# Nanobody design against a Fusobacterium FecR C-terminal domain-containing protein

Target sequence: MKRFTLTIFLILNTLIFSSALNRDIDIIDMPLHEVLAVLSKETGKNLICSKEAKDIVIDTYFNKGEDVNSVLQFLAETYDLSLKKENNTTIFIK

Starting nanobody: DVQLQASGGGSVQAGGSLRLSCVASQNISSFRFMGWYRQVPGSQRERVALIKGDDIKYAGSVEGRFTISRDNAKNSIYLQMNNLKPEDSAVYYCRAQGRHDYWGQGTQVTVSS

In silico complex, binder last:
Amino acid sequence: MKRFTLTIFLILNTLIFSSALNRDIDIIDMPLHEVLAVLSKETGKNLICSKEAKDIVIDTYFNKGEDVNSVLQFLAETYDLSLKKENNTTIFIK
Amino acid sequence: DVQLQASGGGSVQAGGSLRLSCVASQNISSFRFMGWYRQVPGSQRERVALIKGDDIKYAGSVEGRFTISRDNAKNSIYLQMNNLKPEDSAVYYCRAQGRHDYWGQGTQVTVSS
Repeated sequence: MKRFTLTIFLILNTLIFSSALNRDIDIIDMPLHEVLAVLSKETGKNLICSKEAKDIVIDTYFNKGEDVNSVLQFLAETYDLSLKKENNTTIFIK
Repeated sequence: DVQLQASGGGSVQAGGSLRLSCVASQNISSFRFMGWYRQVPGSQRERVALIKGDDIKYAGSVEGRFTISRDNAKNSIYLQMNNLKPEDSAVYYCRAQGRHDYWGQGTQVTVSS
């Protein structure tokens, strides 16, 4: 009768991983389009930017466990970008 | 609104030492990180050192010579710069990242050969 415990554990772990960064991410003088590729891989979200924003130089640090939506909003605010959501895509616009 | 006040720059001979200080107008434990950056005219700002909790990172060019430290009681970070070289000459800025990205006014470091 141990299956209920295992099921609860797996469900809980899945929810935790979908809402927060799984590792520290140190970004040193990286163009925005490369930063968004890293974050897309880490979060499973489709993150892209306008052509005018792609070469903005990013220098920041994100901690393991930070909320993903907060990370995206912070990045937009820090570098004077707007966010536009279209279906499963978030677009960073200069 | 957060204010950062950097100080301690000056002129020294190569091989000398300087200690930079940065005082924040609020509790620094609430920042995501703080750090030191430097800029020479005509170049972009580069990261020198970063501190977040117990995590410290240095640029390769300064590792072993520079030490970043924090004093939460004084709302301050410091940069101890030893064995200074002419290529360390720059304006040094402190940075704090909290709800927003905050920068100090900078302090000039000049290292003569």

The site on this Fusobacterium protein spans strand residues D26–D29 and D59–F62, loop residues N63 and E66, and helix residues F74 and E77–Y79. It mixes acidic and aromatic side chains. Residues are numbered sequentially along each chain, without an antibody numbering scheme, and all mutations are in the nanobody.

Every structure and binding effect described here is a model prediction, not an experimental finding. Each round starts from the best design so far and is compared with it.

## Round 1: K52E

K52, in CDR2, rests against the target's N63. For the K52E variant, we'd expect binding to be weaker than the starting design's. No reliable pose emerges, but the charge reversal probably puts a carboxylate too near the target's acidic residues. The lysine stays.

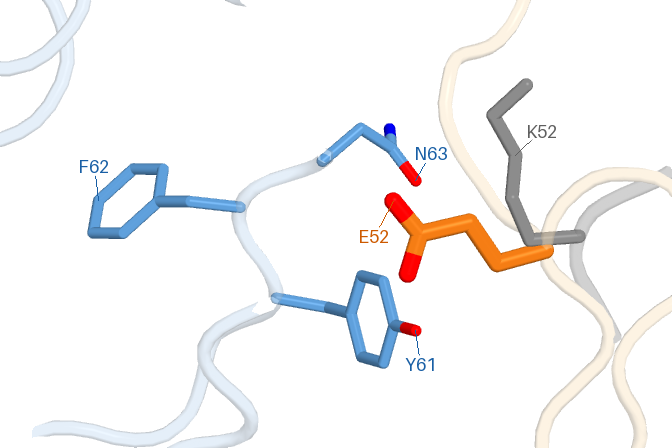
K52E near target residues Y61, F62 and N63, with the old side chain in gray, the new one in orange and the target in blue. Throughout, dashed lines are the polar contacts of just the one model drawn; some don't hold up in repeat predictions, and the text doesn't count them.

## Round 2: D55G

D55, also in CDR2, lies close to the like-charged D24 of the target. With D55G, the modelled interface binds better, and the mutation is carried forward.

The glycine makes no lasting contact, so relief of charge repulsion is the likely benefit. Elsewhere, the nanobody's R32 now packs against target E66, and its R47 hydrogen-bonds to the backbone of target I27.

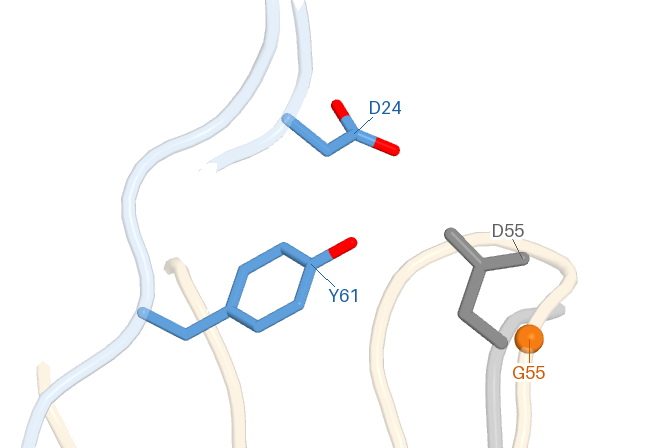
D55G with target residues D24 and Y61.

## Round 3: R32S+L50F+K52N

R32, in CDR1, lies against target F62 and forms a salt bridge with E66. In CDR2, L50 and K52 both pack against target Y61, and K52 by now also hydrogen-bonds to it and pairs with D24.

Predicted binding worsens sharply, and the set is dropped. The variant has no dependable pose. Losing two salt bridges is a plausible cause, though the bulkier residue at 50 could also contribute.

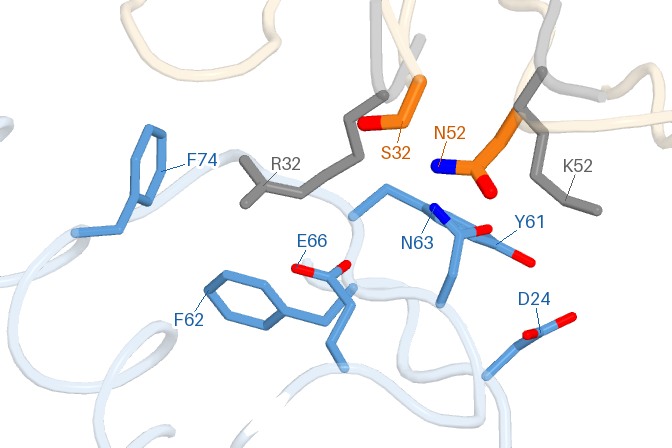
R32S and K52N with target residues D24, Y61, F62 and E66.

## Round 4: Q97R

Q97, in CDR3, hydrogen-bonds to target T60 and packs against F74. We'd expect Q97R to bind much more weakly than the best design so far, so glutamine stays.

No convincing pose is found. Arginine may be too long for this spot, which suggests that an acidic target does not welcome positive charge everywhere.

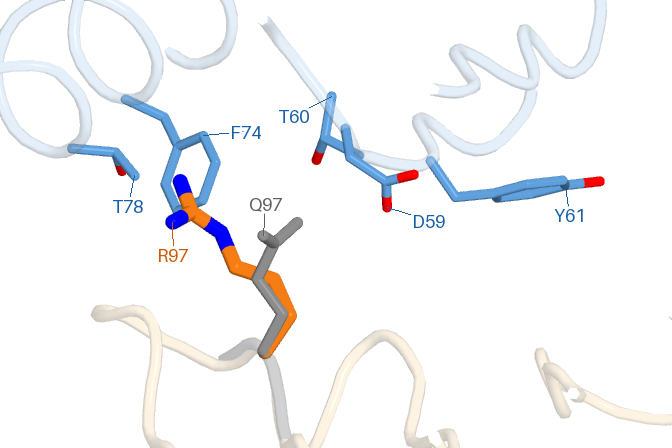
Q97R with target residues D59, T60 and F74.

## Round 5: R32F+R99V

R32 contacts target F62 and pairs with E66, while R99, in CDR3, only grazes F74 and E77. The computed interface binds far worse with R32F+R99V, and neither is kept.

The model cannot place this variant with confidence. Phenylalanine cannot replace the salt bridge to E66, but the two mutations' effects are not separable.

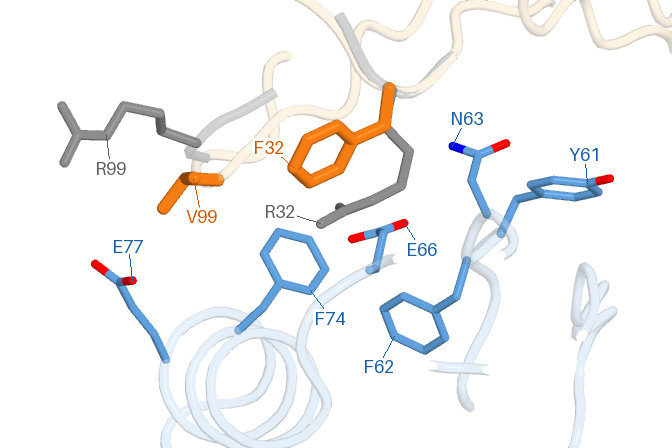
R32F and R99V with target residues F62, E66, F74 and E77.

## Round 6: R95Y+Q97Y

R95, in CDR3, holds target D59 through a salt bridge and a backbone hydrogen bond. Q97 contacts T60 and F74. With both changed to tyrosine, predicted binding drops steeply, and the pair is discarded.

There is no reliable pose to inspect. The rings may crowd the target strand, and the charge pairing of position 95 with D59 is no longer possible.

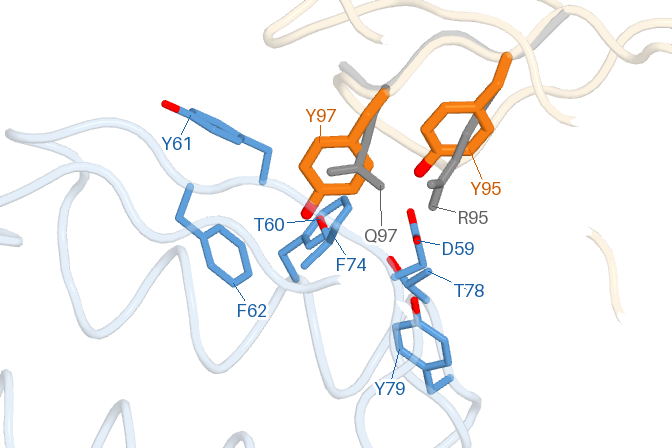
R95Y and Q97Y with target residues D59, T60 and F74.

## Round 7: K57N

K57, in CDR2, makes only glancing contact with target D26 and Y61. For K57N, we'd expect weaker binding than for the best design so far, and K57 is retained.

The asparagine does gain a hydrogen bond to D26, so the contacts alone don't explain the result. The lysine's charge may help at a distance.

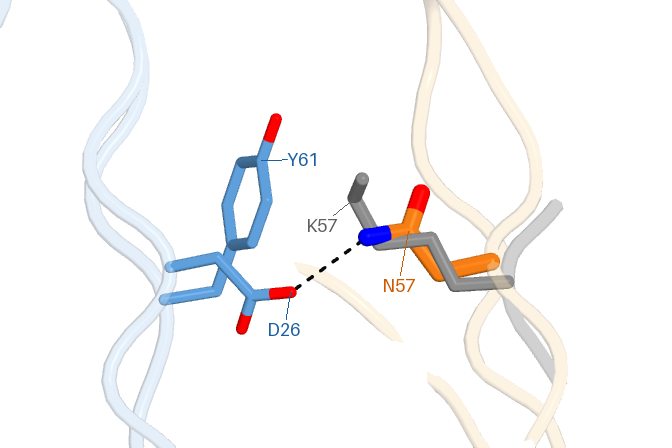
K57N with target residues D26 and Y61.

## Round 8: R32K+L50T+K52R

R32 engages target F62 and E66, L50 leans on Y61, and K52 binds both D24 and Y61. With these three mutations, the modelled interface binds far better, and all are carried forward.

R52 forms a salt bridge with target D26 and packs against Y61. K32 merely brushes N63, and T50 has no steady contact. Arginine's reach and flat guanidinium group could suit an acid beside an aromatic ring, but no variant isolates its contribution.

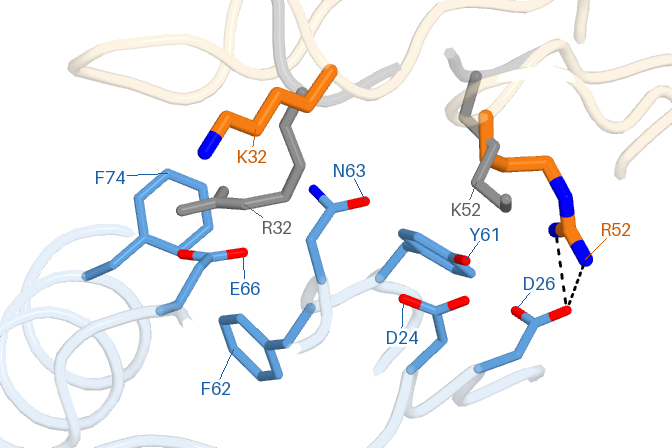
R32K and K52R with target residues D24, D26, Y61, F62, N63 and E66.

## Round 9: F33M+R95Y

F33, in CDR1, packs against target Y61, and R95 still grips D59. Predicted binding worsens greatly with F33M+R95Y, which is set aside.

The pose shifts, leaving M33 against D59 and Y95 barely reaching target T78. The nanobody's K32 gains contacts with T60 and Y61, but its R47 loses salt bridges to D26 and D59 and a hydrogen bond to I27. The loss of so much charge pairing probably outweighs the gains.

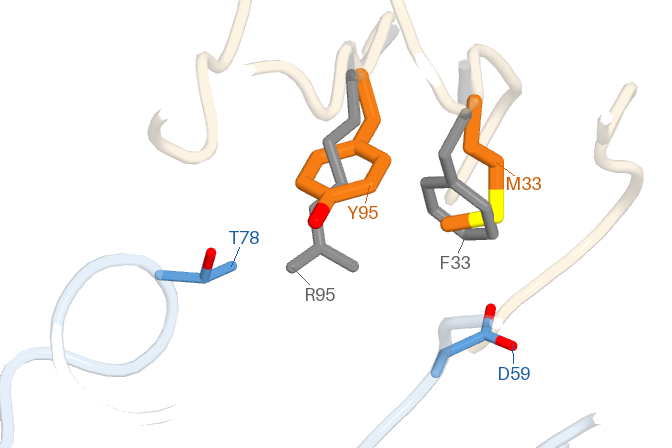
F33M and R95Y with target residues D59 and T78.

## Round 10: R95Q+D101Q

R95 pairs with target D59, and D101, in CDR3, sits against F74 and T78. For the double glutamine variant, we'd expect much weaker binding, so both original residues stay.

No trustworthy pose results. Glutamine can hydrogen-bond but cannot form a salt bridge with D59, which may matter, although D101Q could equally be responsible.

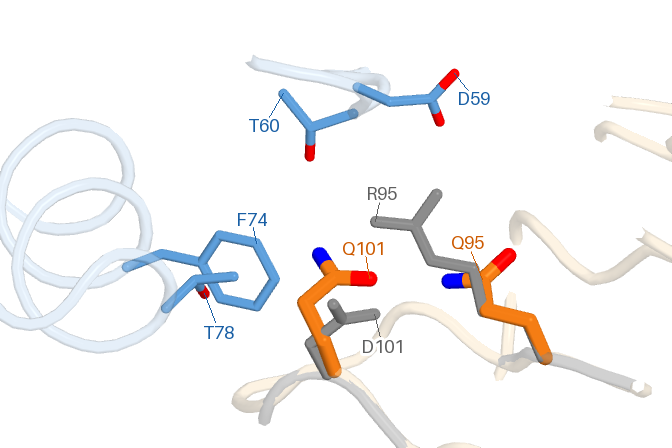
R95Q and D101Q with target residues D59, T60, F74 and T78.

## Round 11: K32R+G98S

K32 lightly touches target N63, and G98, in CDR3, lightly touches F74. With K32R+G98S, the computed interface binds better, and this becomes the best design so far.

In a shifted pose, the restored R32 hydrogen-bonds to target T60 and the Y61 backbone, packs against Y61, F62 and F74, and pairs with E66. S98 still only skims F74. The nanobody's F33 moves from Y61 to D59, while R47 trades D26 and I27 for a salt bridge with D29. The contacts point toward R32 as the reason, but S98 could also influence the loop's shape.

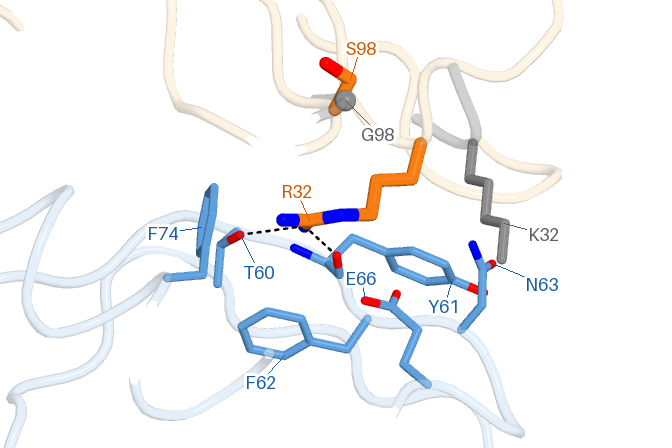
K32R and G98S with target residues T60, Y61, F62, E66 and F74.

## Round 12: R52F

R52 now forms salt bridges with target D26 and D59, hydrogen-bonds to the backbones of I27 and T60, and packs against D26 and Y61. With phenylalanine here, predicted binding falls sharply, so arginine stays.

The nanobody shifts, and F52 lies against target Y61, N63 and E66. R32 loses its bond to T60, and F33 leaves D59 and T60. A new backbone hydrogen bond from R99 to target T78 and the ring's packing apparently cannot replace the arginine's polar network.

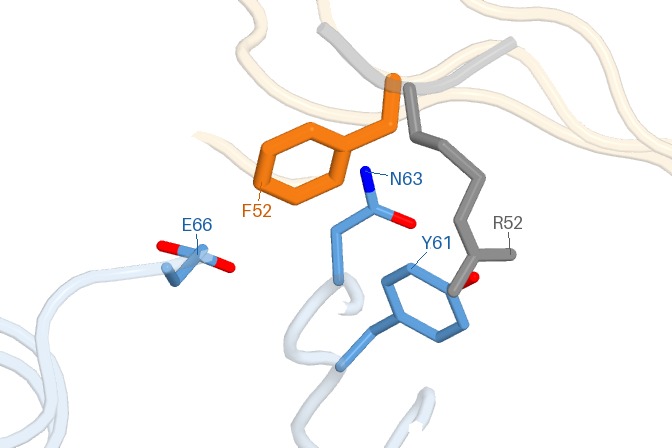
R52F with target residues Y61, N63 and E66.

## Round 13: F33W+Q97H

F33 rests on target D59 and T60, and Q97 bridges T60 and F74. We'd expect F33W+Q97H to bind far more weakly than the best design so far, and it is not kept.

The pose is uncertain. Tryptophan may be too large, or histidine may fail to reproduce glutamine's hydrogen bond.

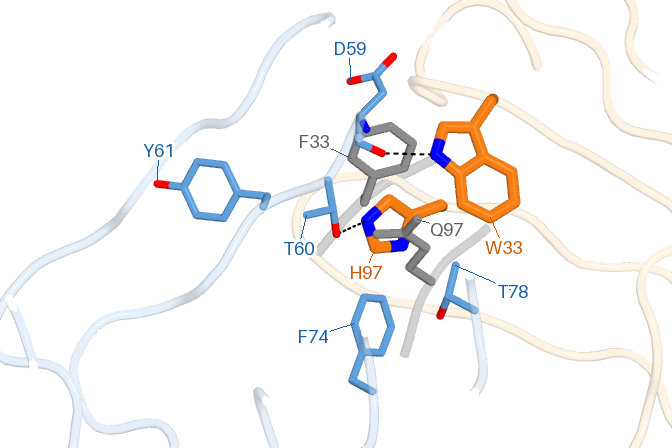
F33W and Q97H with target residues D59, T60, Y61 and F74.

## Round 14: G53H

G53, in CDR2, scarcely contacts target Y61. For G53H, the modelled interface binds far worse, and glycine is retained.

H53 hydrogen-bonds to target D24 and Y61 and packs against Y61, and the nanobody's R95 regains a salt bridge with D59. However, R32 loses its hydrogen bonds to T60 and Y61, and F33 swaps D59 for Y61. The added side chain may disturb CDR1's fit or strain a turn that needs glycine.

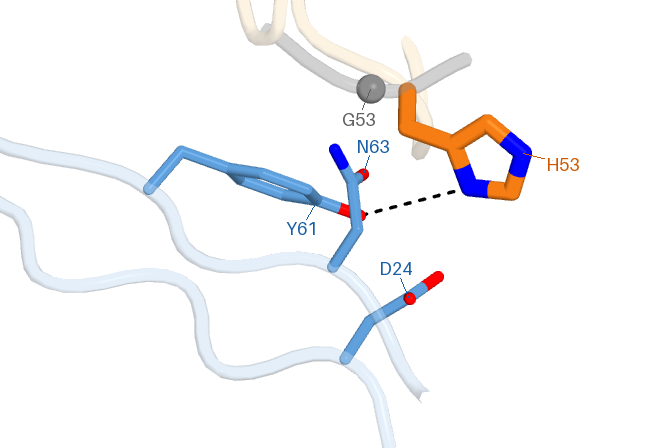
G53H with target residues D24, Y61 and N63.

## Round 15: D101H

D101 packs against target F74 and T78. Predicted binding worsens greatly with D101H, so aspartate stays.

No well-defined pose is obtained, and the earlier contacts offer no clear explanation. Aspartate may fit the helix surface better or help hold CDR3 in shape.

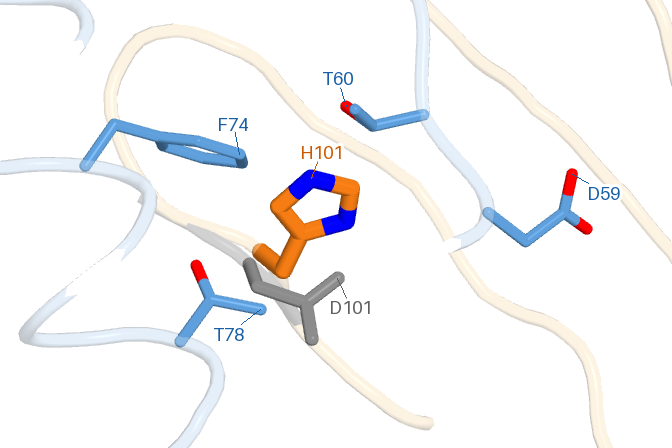
D101H with target residues F74 and T78.

## Round 16: R32Q

R32 contacts target T60, Y61, F62, E66 and F74. For R32Q, we'd expect much weaker binding than for the best design so far, and arginine is kept.

The pose shifts, with Q32 packing against target F74 and hydrogen-bonding to E77. The nanobody's R47 returns from D29 to D26 and I27. Being shorter and neutral, glutamine probably cannot link the strand to E66 as arginine does.

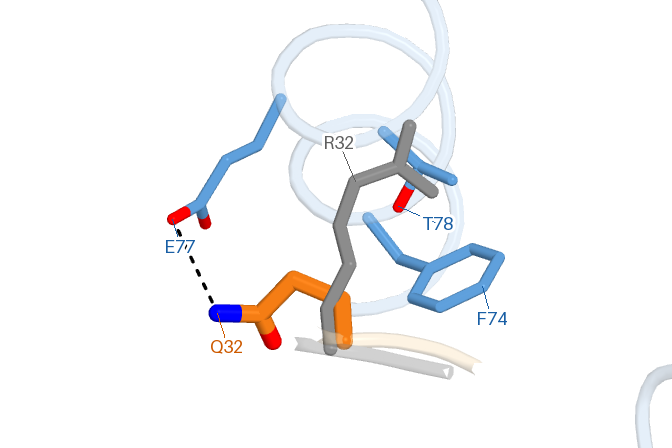
R32Q with target residues F74, E77 and T78.

## The resulting design

The best design overall comes from round 11 and carries L50T+K52R+D55G+G98S, with position 32 back at its original arginine. It is predicted to bind far better than the starting nanobody, and its interface is modelled with confidence.

Final sequence: DVQLQASGGGSVQAGGSLRLSCVASQNISSFRFMGWYRQVPGSQRERVATIRGDGIKYAGSVEGRFTISRDNAKNSIYLQMNNLKPEDSAVYYCRAQSRHDYWGQGTQVTVSS

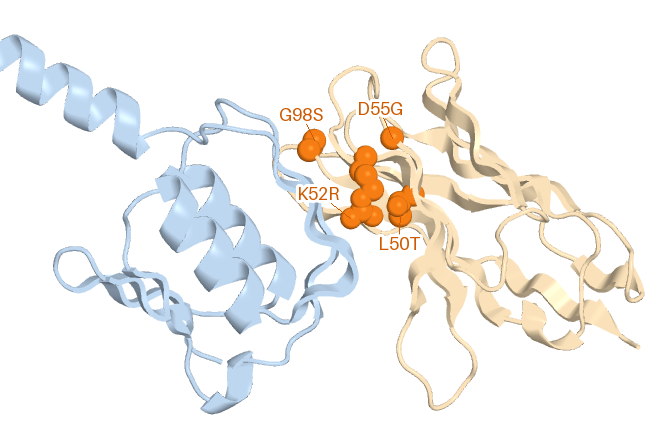
The final complex, with the target in pale blue, the nanobody in pale orange and side chains that differ from the start as orange spheres.

## What this target wants from a binder

The predictions favor arginines that reach the target's acids while also bonding to its strand backbone. R52 spans D26 and D59 beside Y61, and R32 links T60, the aromatic residues and E66. Lysine at 32 appears workable in combination, but a neutral replacement alone is strongly disfavored at both 32 and 52.

Around target D59, the nanobody supplies a salt bridge from framework R47, hydrogen bonds from Y37 and R95, and packing from F33. Every variant replacing R95 or F33 has much weaker predicted binding, though each carries a second mutation. Against the target's helix, the models favor the modest polar side chains of Q97 and D101, with H100 hydrogen-bonding to E77.

In CDR2, the predictions favor glycine at 53 and 55 and lysine at 57. They argue against acids at 52 or 55, larger side chains at 53, 97 or 101, and trading a positive charge or an established network for an isolated new contact.